Biochemist: Which surface of the RDF protein does this 94-residue minibinder cover?

The target sequence: MSKVIVNKVAIARFLRERGIPTRESIFASVILGNAGIDLPEIADAFDVAAENPPRFQAVYDALEAAHVQSQSPTVLADELALNR

The starting binder: HSLSFKELVEEILKYLSPEDRERFIKKMKKLMKDLKKGGEGVEEALEELIDLLAEILKKIHKKGNKEAIFYFIIFIIYFYRALSNGEFFKDFLQ

Structure prediction before any mutation:
Amino acid sequence: MSKVIVNKVAIARFLRERGIPTRESIFASVILGNAGIDLPEIADAFDVAAENPPRFQAVYDALEAAHVQSQSPTVLADELALNR
Amino acid sequence: HSLSFKELVEEILKYLSPEDRERFIKKMKKLMKDLKKGGEGVEEALEELIDLLAEILKKIHKKGNKEAIFYFIIFIIYFYRALSNGEFFKDFLQ
């Protein structure tokens, strides 16, 4: 298994361990891996967020409070049809 | 008060050069246009956007900006969720 694939798998697992759903974790891991960001740097970014909880908690809360609930491109297409 | 998706996008744009900002907006509009056409070309438009996001994130990574890396991770997750609902594209295209 190539180093690039192993890195992306590790990133996805790290994100899943933080409560991020599987599909989102995989999607983010592809972009992060393609950017050449390794797991220690991602973990450090999360540690920095934890050092300033009120600021970064507002970002986490926005993600959870977003009005987006769907996990399907089909719902996106249906929504667009309603807004012709 | 929580951040809307539009506010999150505005926060991300602070880390982009004017050129990268324009490219990002163009790619998002292309993806939205292809989605309205019943999905033809969506896979290609999404691939192009993913490549651009990775390119931008590589630039931010080289600068060592950990705060920007964290914001981009949150944006990527939010973007995936917004893609599933369509609310992202309504607000952004206005």

Structural biologist: A largely hydrophobic, helical face, including target Phe27, Ile31, Phe46, Val59 and Leu63, bordered by charged Glu24, Asp44 and Arg55. The binder covers it mainly with helices 3 and 4. All structures and binding effects here are computed, not measured.

Biochemist: Each step mutates the parent, the best binder so far. What does S2D+K58G do?

Structural biologist: Predicted binding is unchanged, so the parent stays. Asp2, in the N-terminal loop, loses serine's contact with target Ala62, and Gly58 only grazes target Ala35, where lysine rested. Neither original contact seems essential.

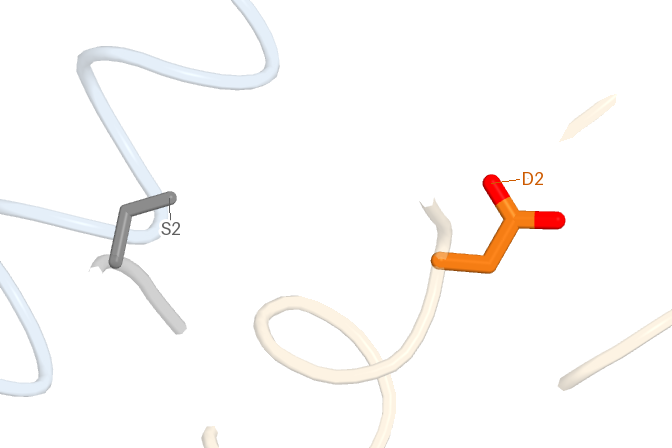
S2D with the old binder overlaid on the new pose and no target residue near enough to draw; close-ups show old side chains gray, new ones orange and target residues blue. Throughout, dashed lines are the polar contacts of just the one model drawn; the discussion ignores those that don't recur across predictions.

Biochemist: And L3M+L57N+E87Q?

Structural biologist: It is predicted to be severely damaging, with no reliable binding arrangement. In the parent, helix 3's Leu57 sits against target Leu32, Ala35 and Ile37. Polar asparagine plausibly suits that greasy patch poorly, though the mutations aren't separated.

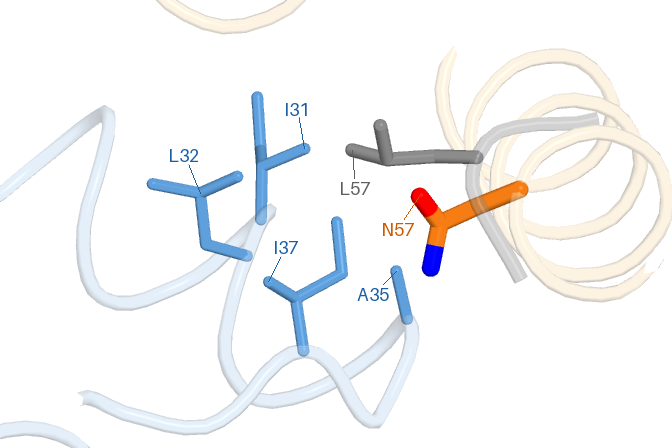
L57N with target Ile31, Leu32, Ala35 and Ile37.

Biochemist: What about K36R+R81V?

Structural biologist: The pair is predicted to be tolerated, without displacing the parent. Position 36 is off the interface. Val81, in helix 4, still touches target Glu24 but cannot form arginine's salt bridge, which appears dispensable here as the binder repositions.

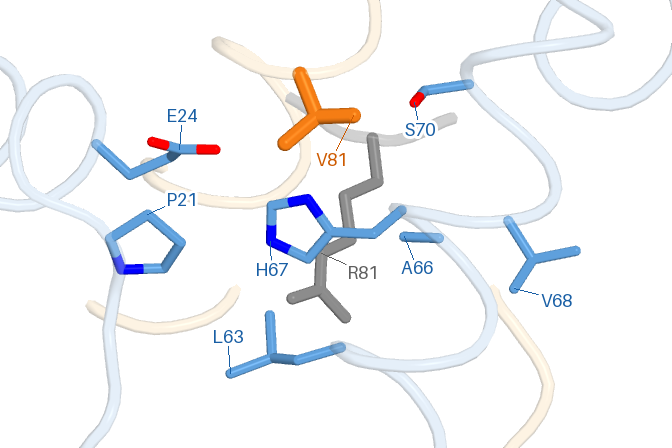
R81V with target residues including Glu24, Leu63 and Val68.

Biochemist: How does L53V+Y80W fare?

Structural biologist: It scores below the parent. Shorter Val53 hardly reaches target Ile31, while Trp80 keeps tyrosine's contacts with target Glu24 and Phe27 but loses Arg23. The binder moves and other contacts lapse, so either mutation could be responsible.

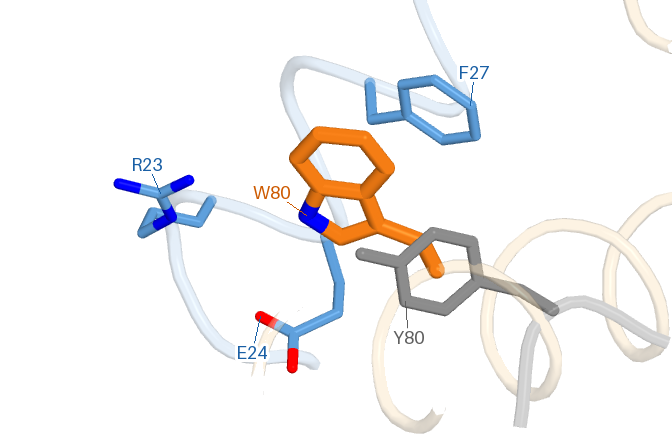
Y80W with target Arg23, Glu24 and Phe27.

Biochemist: And L8I+Y80F+L83T?

Structural biologist: Predicted binding is unchanged. Phe80 retains contact with target Arg23, Glu24 and Phe27, suggesting that tyrosine's hydroxyl adds little. Ile8 and Thr83 merely brush the target. The parent stands.

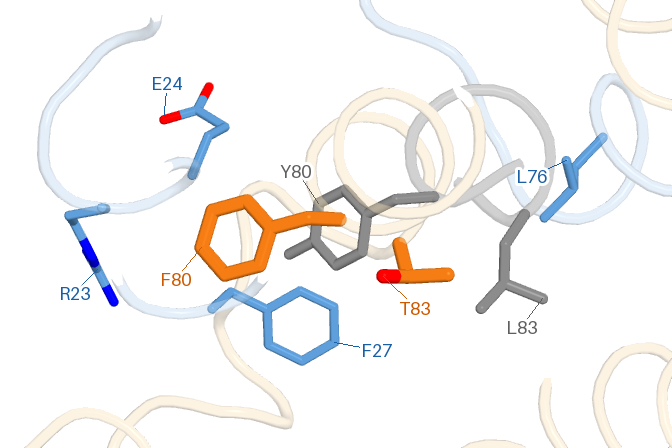
Y80F and L83T with target Arg23, Glu24, Phe27 and Leu76.

Biochemist: What happens with K58S+I77K+Y80F?

Structural biologist: Predicted binding is sharply reduced. Ile77 meets target Ile20, Glu24 and Leu63; lysine loses Leu63, and Phe80 slides toward target Ile31. Ser58 still touches target Ala35, and Y80F was tolerated before, so the likeliest culprit is a charge among hydrophobic neighbors at 77.

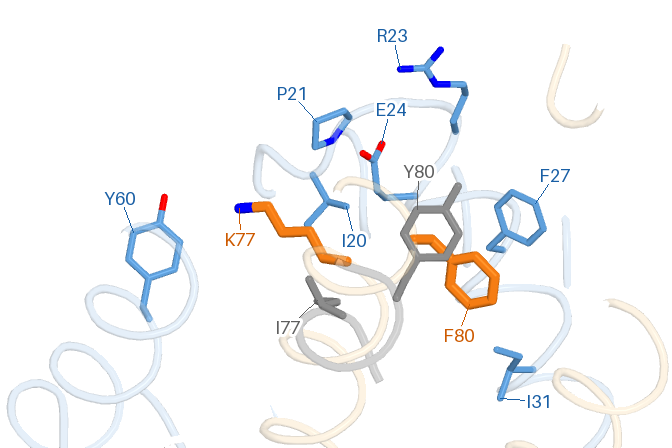
I77K and Y80F with target residues including Ile20, Glu24, Phe27 and Ile31.

Biochemist: Next, L35V+Y80N?

Structural biologist: This is predicted to be tolerated, and the parent remains. Position 35 stays clear of the target. Asn80 loses target Arg23 but keeps Glu24 and Phe27 as the binder resettles, so an aromatic ring seems optional there.

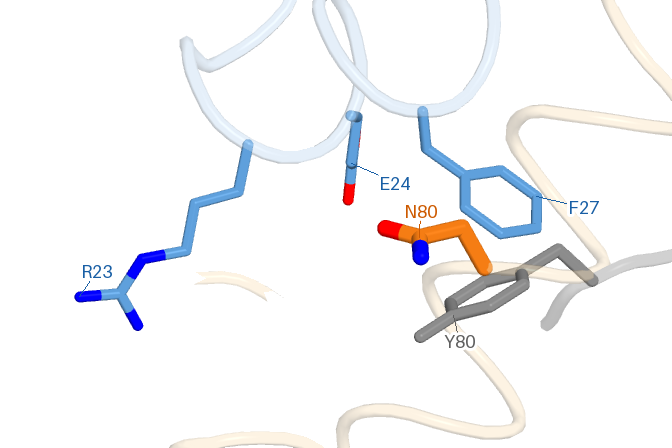
Y80N with target Arg23, Glu24 and Phe27.

Biochemist: How about L3P+L53M+E67D?

Structural biologist: It scores level with the parent, which stays. Pro3 adds target Ala58 and Ala62 to leucine's Val59 contact, Met53 still meets target Ile31, and Asp67 preserves the salt bridge to target Arg55. Each largely keeps its predecessor's role.

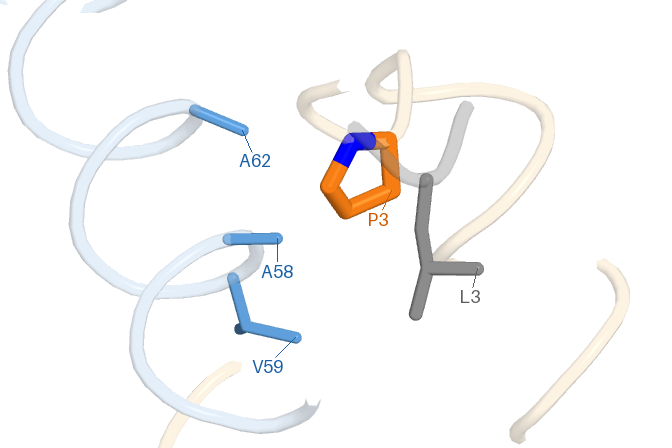
L3P with target Ala58, Val59 and Ala62.

Biochemist: And A82Q+S84H?

Structural biologist: The pair is predicted to be advantageous and becomes the parent. Near the end of helix 4, Ala82 skimmed target Leu76, and Ser84 skimmed target Ser70, Gln71 and Val75. Neither replacement makes a lasting contact, so the contacts don't explain the gain.

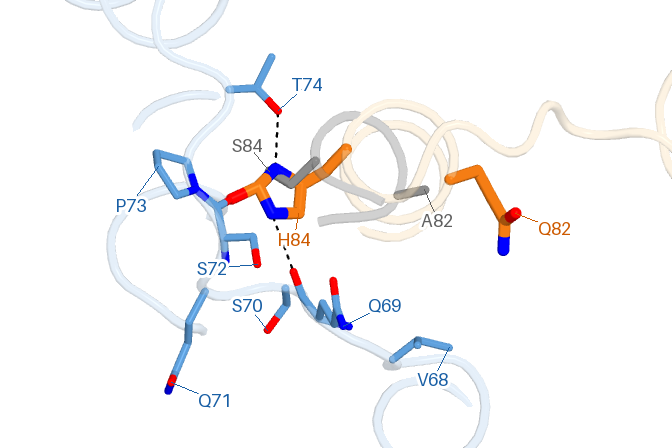
S84H and A82Q with target residues Val68 through Thr74.

Biochemist: What does I74L+R81H do?

Structural biologist: It is predicted to impair binding greatly. Leu74 keeps target Val59 but loses Leu63. His81 hydrogen-bonds to target Glu24, giving up arginine's salt bridge and its hold on Leu63 and His67. Binder Ile77 also leaves Leu63. Since valine at 81 was tolerated earlier, uncovering Leu63 may matter more than losing the bridge.

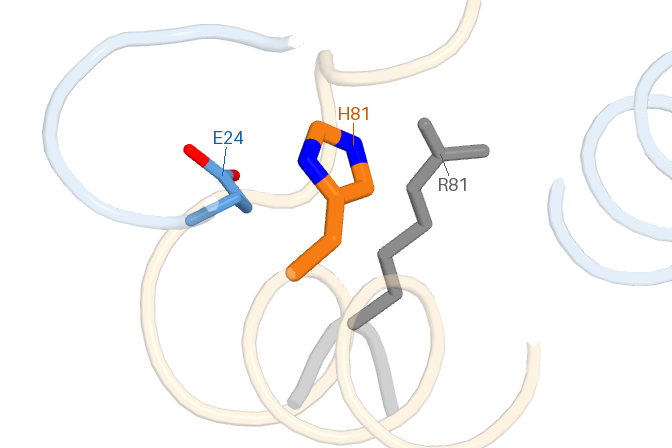
R81H with target Glu24, the old binder overlaid on the new pose.

Biochemist: And L3M+E11L+Y80W?

Structural biologist: This is expected to be a weaker binder. Met3 gains target Val59, Leu11 loses glutamate's slight contact with target Arg55, and Trp80 keeps tyrosine's partners as the binder moves. Both tryptophan designs score lower, hinting at excess bulk, though neither isolates it.

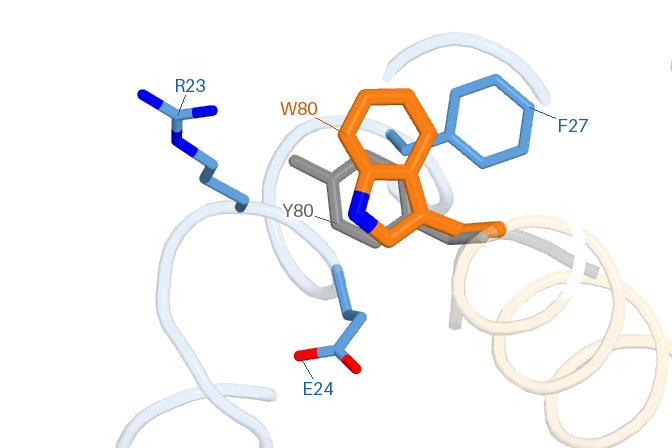
Y80W with target Arg23, Glu24 and Phe27, the old binder overlaid on the new pose.

Biochemist: What about L8S+K66M+F70K?

Structural biologist: Predicted binding is drastically reduced, and the model cannot place the binder with confidence. The parent's Phe70 nestles among target Ala45, Phe46, Ala49, Phe56 and Val59, where lysine would probably bury a charge. Met66 also cannot form lysine's salt bridge to target Asp44. Their shares are unresolved.

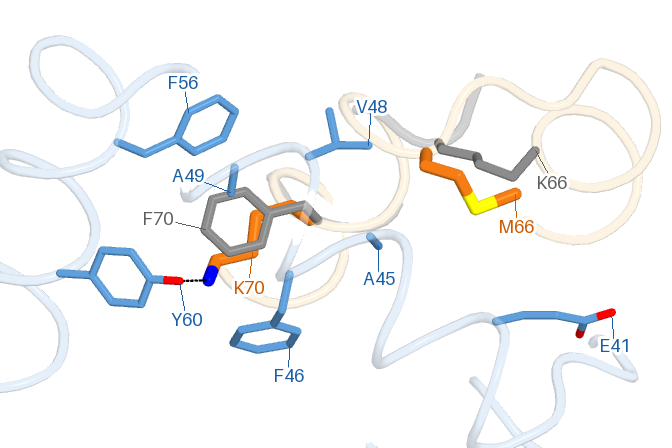
F70K and K66M with target residues including Ala45, Phe46, Ala49 and Phe56.

Biochemist: How does L3M+Y78A+N85R compare?

Structural biologist: It scores above the parent and replaces it. Leu3 only brushed target Ala58; Met3 makes a backbone hydrogen bond there and lies against Val59. Ala78 gives up most of tyrosine's contact with target Ala66, and position 85 stays marginal. A better-seated loop may help, but L3M also appears in two lower-scoring designs, so it cannot claim the credit alone.

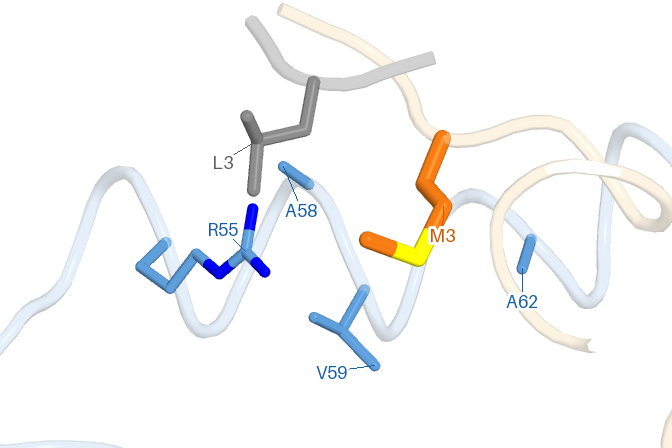
L3M with target Arg55, Ala58, Val59 and Ala62, the old binder overlaid on the new pose.

Biochemist: And I25L+A54I+Y71D?

Structural biologist: Predicted binding is improved, making this the parent. Ile54 adds target Ile31 to alanine's Asn34 and Ala35 contacts. Asp71 trades tyrosine's hydrogen bond to target Arg55, and its Val59 contact, for a salt bridge to Arg55. Leu25 is off the interface. Fuller hydrophobic coverage and charge pairing could both contribute.

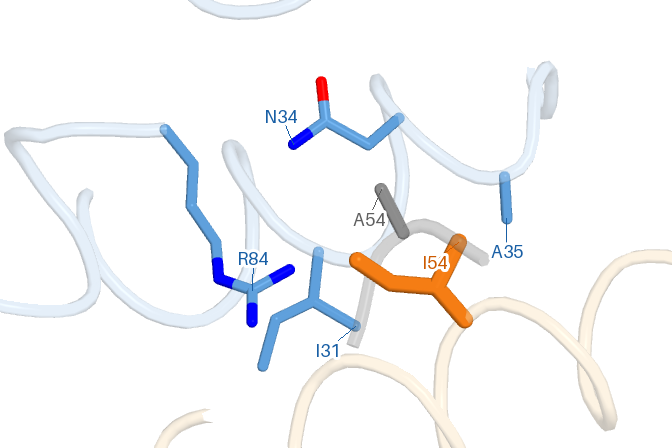
A54I with target Ile31, Asn34, Ala35 and Arg84.

Biochemist: What follows from L46R+I54M+L57M?

Structural biologist: The combination is predicted to be damaging. Position 46 stays away from the target. Met54 loses target Ala35, Met57 swaps target Ile37 for Leu32, and binder Ile50 leaves target Phe27 and Ile31. Flexible methionines may seat helix 3 less well than branched side chains.

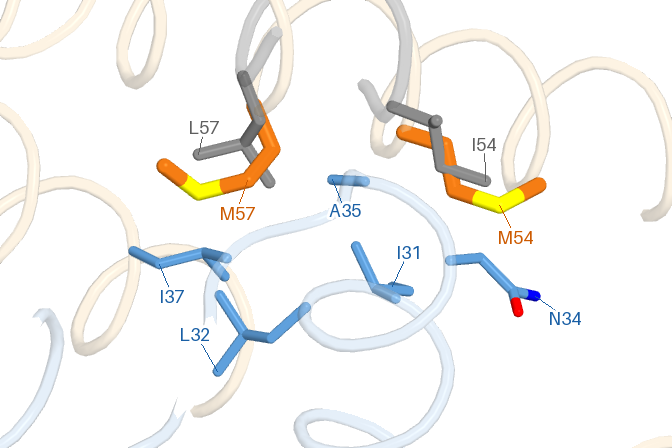
I54M and L57M with target Ile31, Leu32, Asn34, Ala35 and Ile37.

Biochemist: And I50V+R85A?

Structural biologist: Predicted binding is unchanged, so the parent stays. Val50 still reaches target Phe27 and Ile31, suggesting a smaller hydrophobe suffices. Neither residue at 85 engages the target.

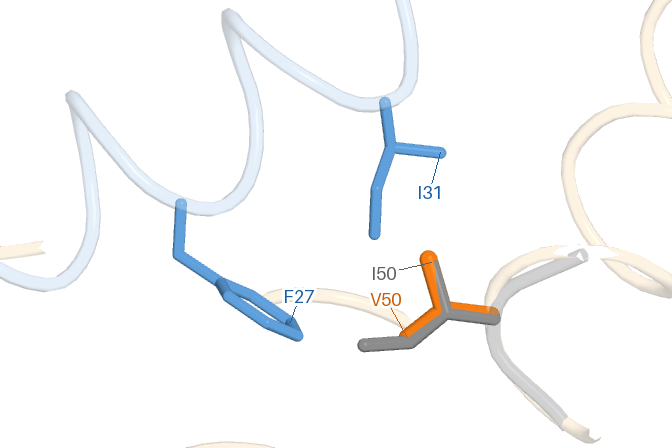
I50V with target Phe27 and Ile31.

Biochemist: What about H1S+L8Q?

Structural biologist: That is predicted to impair binding. Ser1 loses histidine's faint contact with target Ala58. Leu8, in helix 1, now rests against target Ala62, which polar glutamine only grazes. Binder Ser2 and Met3 lose their hydrogen bonds to the target, suggesting the N-terminal loop has loosened.

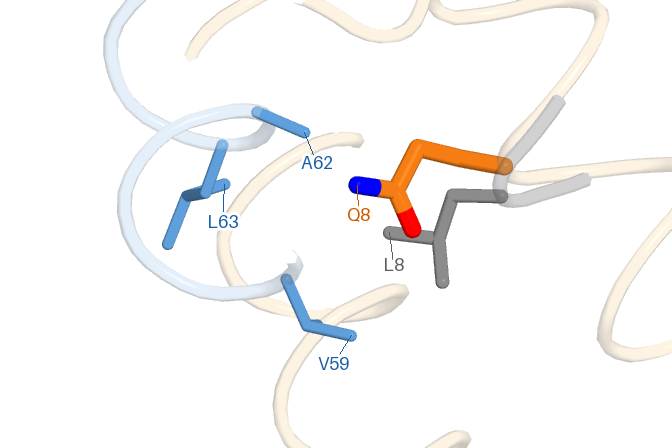
L8Q with target Val59, Ala62 and Leu63.

Biochemist: Which design is best overall?

Structural biologist: The one carrying A82Q+S84H, L3M+Y78A+N85R and I25L+A54I+Y71D. It is expected to be a much stronger binder than the starting design, with a confidently modelled interface.

Its sequence: HSMSFKELVEEILKYLSPEDRERFLKKMKKLMKDLKKGGEGVEEALEELIDLLIEILKKIHKKGNKEAIFDFIIFIIAFYRQLHRGEFFKDFLQ

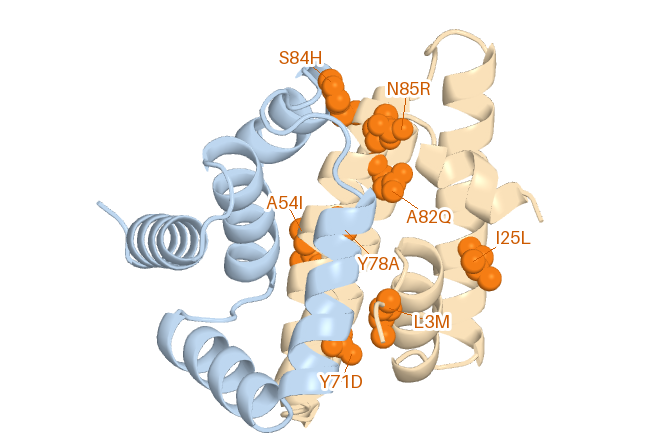
The final complex, with the target pale blue, the binder pale orange and side chains differing from the start as orange spheres.

Biochemist: So what does this target want from a binder?

Structural biologist: The predictions favor a hydrophobic center on helix 4: Phe70 against target Phe46 and Phe56, Ile73 against Leu32, Ile74 and Ile77 against Leu63, and Ile76 against Phe27. On helix 3, they favor branched hydrophobes at 50, 54 and 57, covering target Phe27, Ile31, Ala35 and Ile37. Binder Met3 and Leu8 extend the coverage to target Val59 and Ala62.

At the rim, the best model pairs opposite charges: binder Glu11, Glu67 and Asp71 with target Arg55, Lys66 with target Asp44, and Arg81 with target Glu24. Binder positions 58 and 85 look permissive.

The predictions disfavor lysine at 70 or 77, polar residues at 8 or 57, tryptophan at 80, paired methionines at 54 and 57, and mutations that uncover target Leu63, although each of these is inferred from mutations made in combination.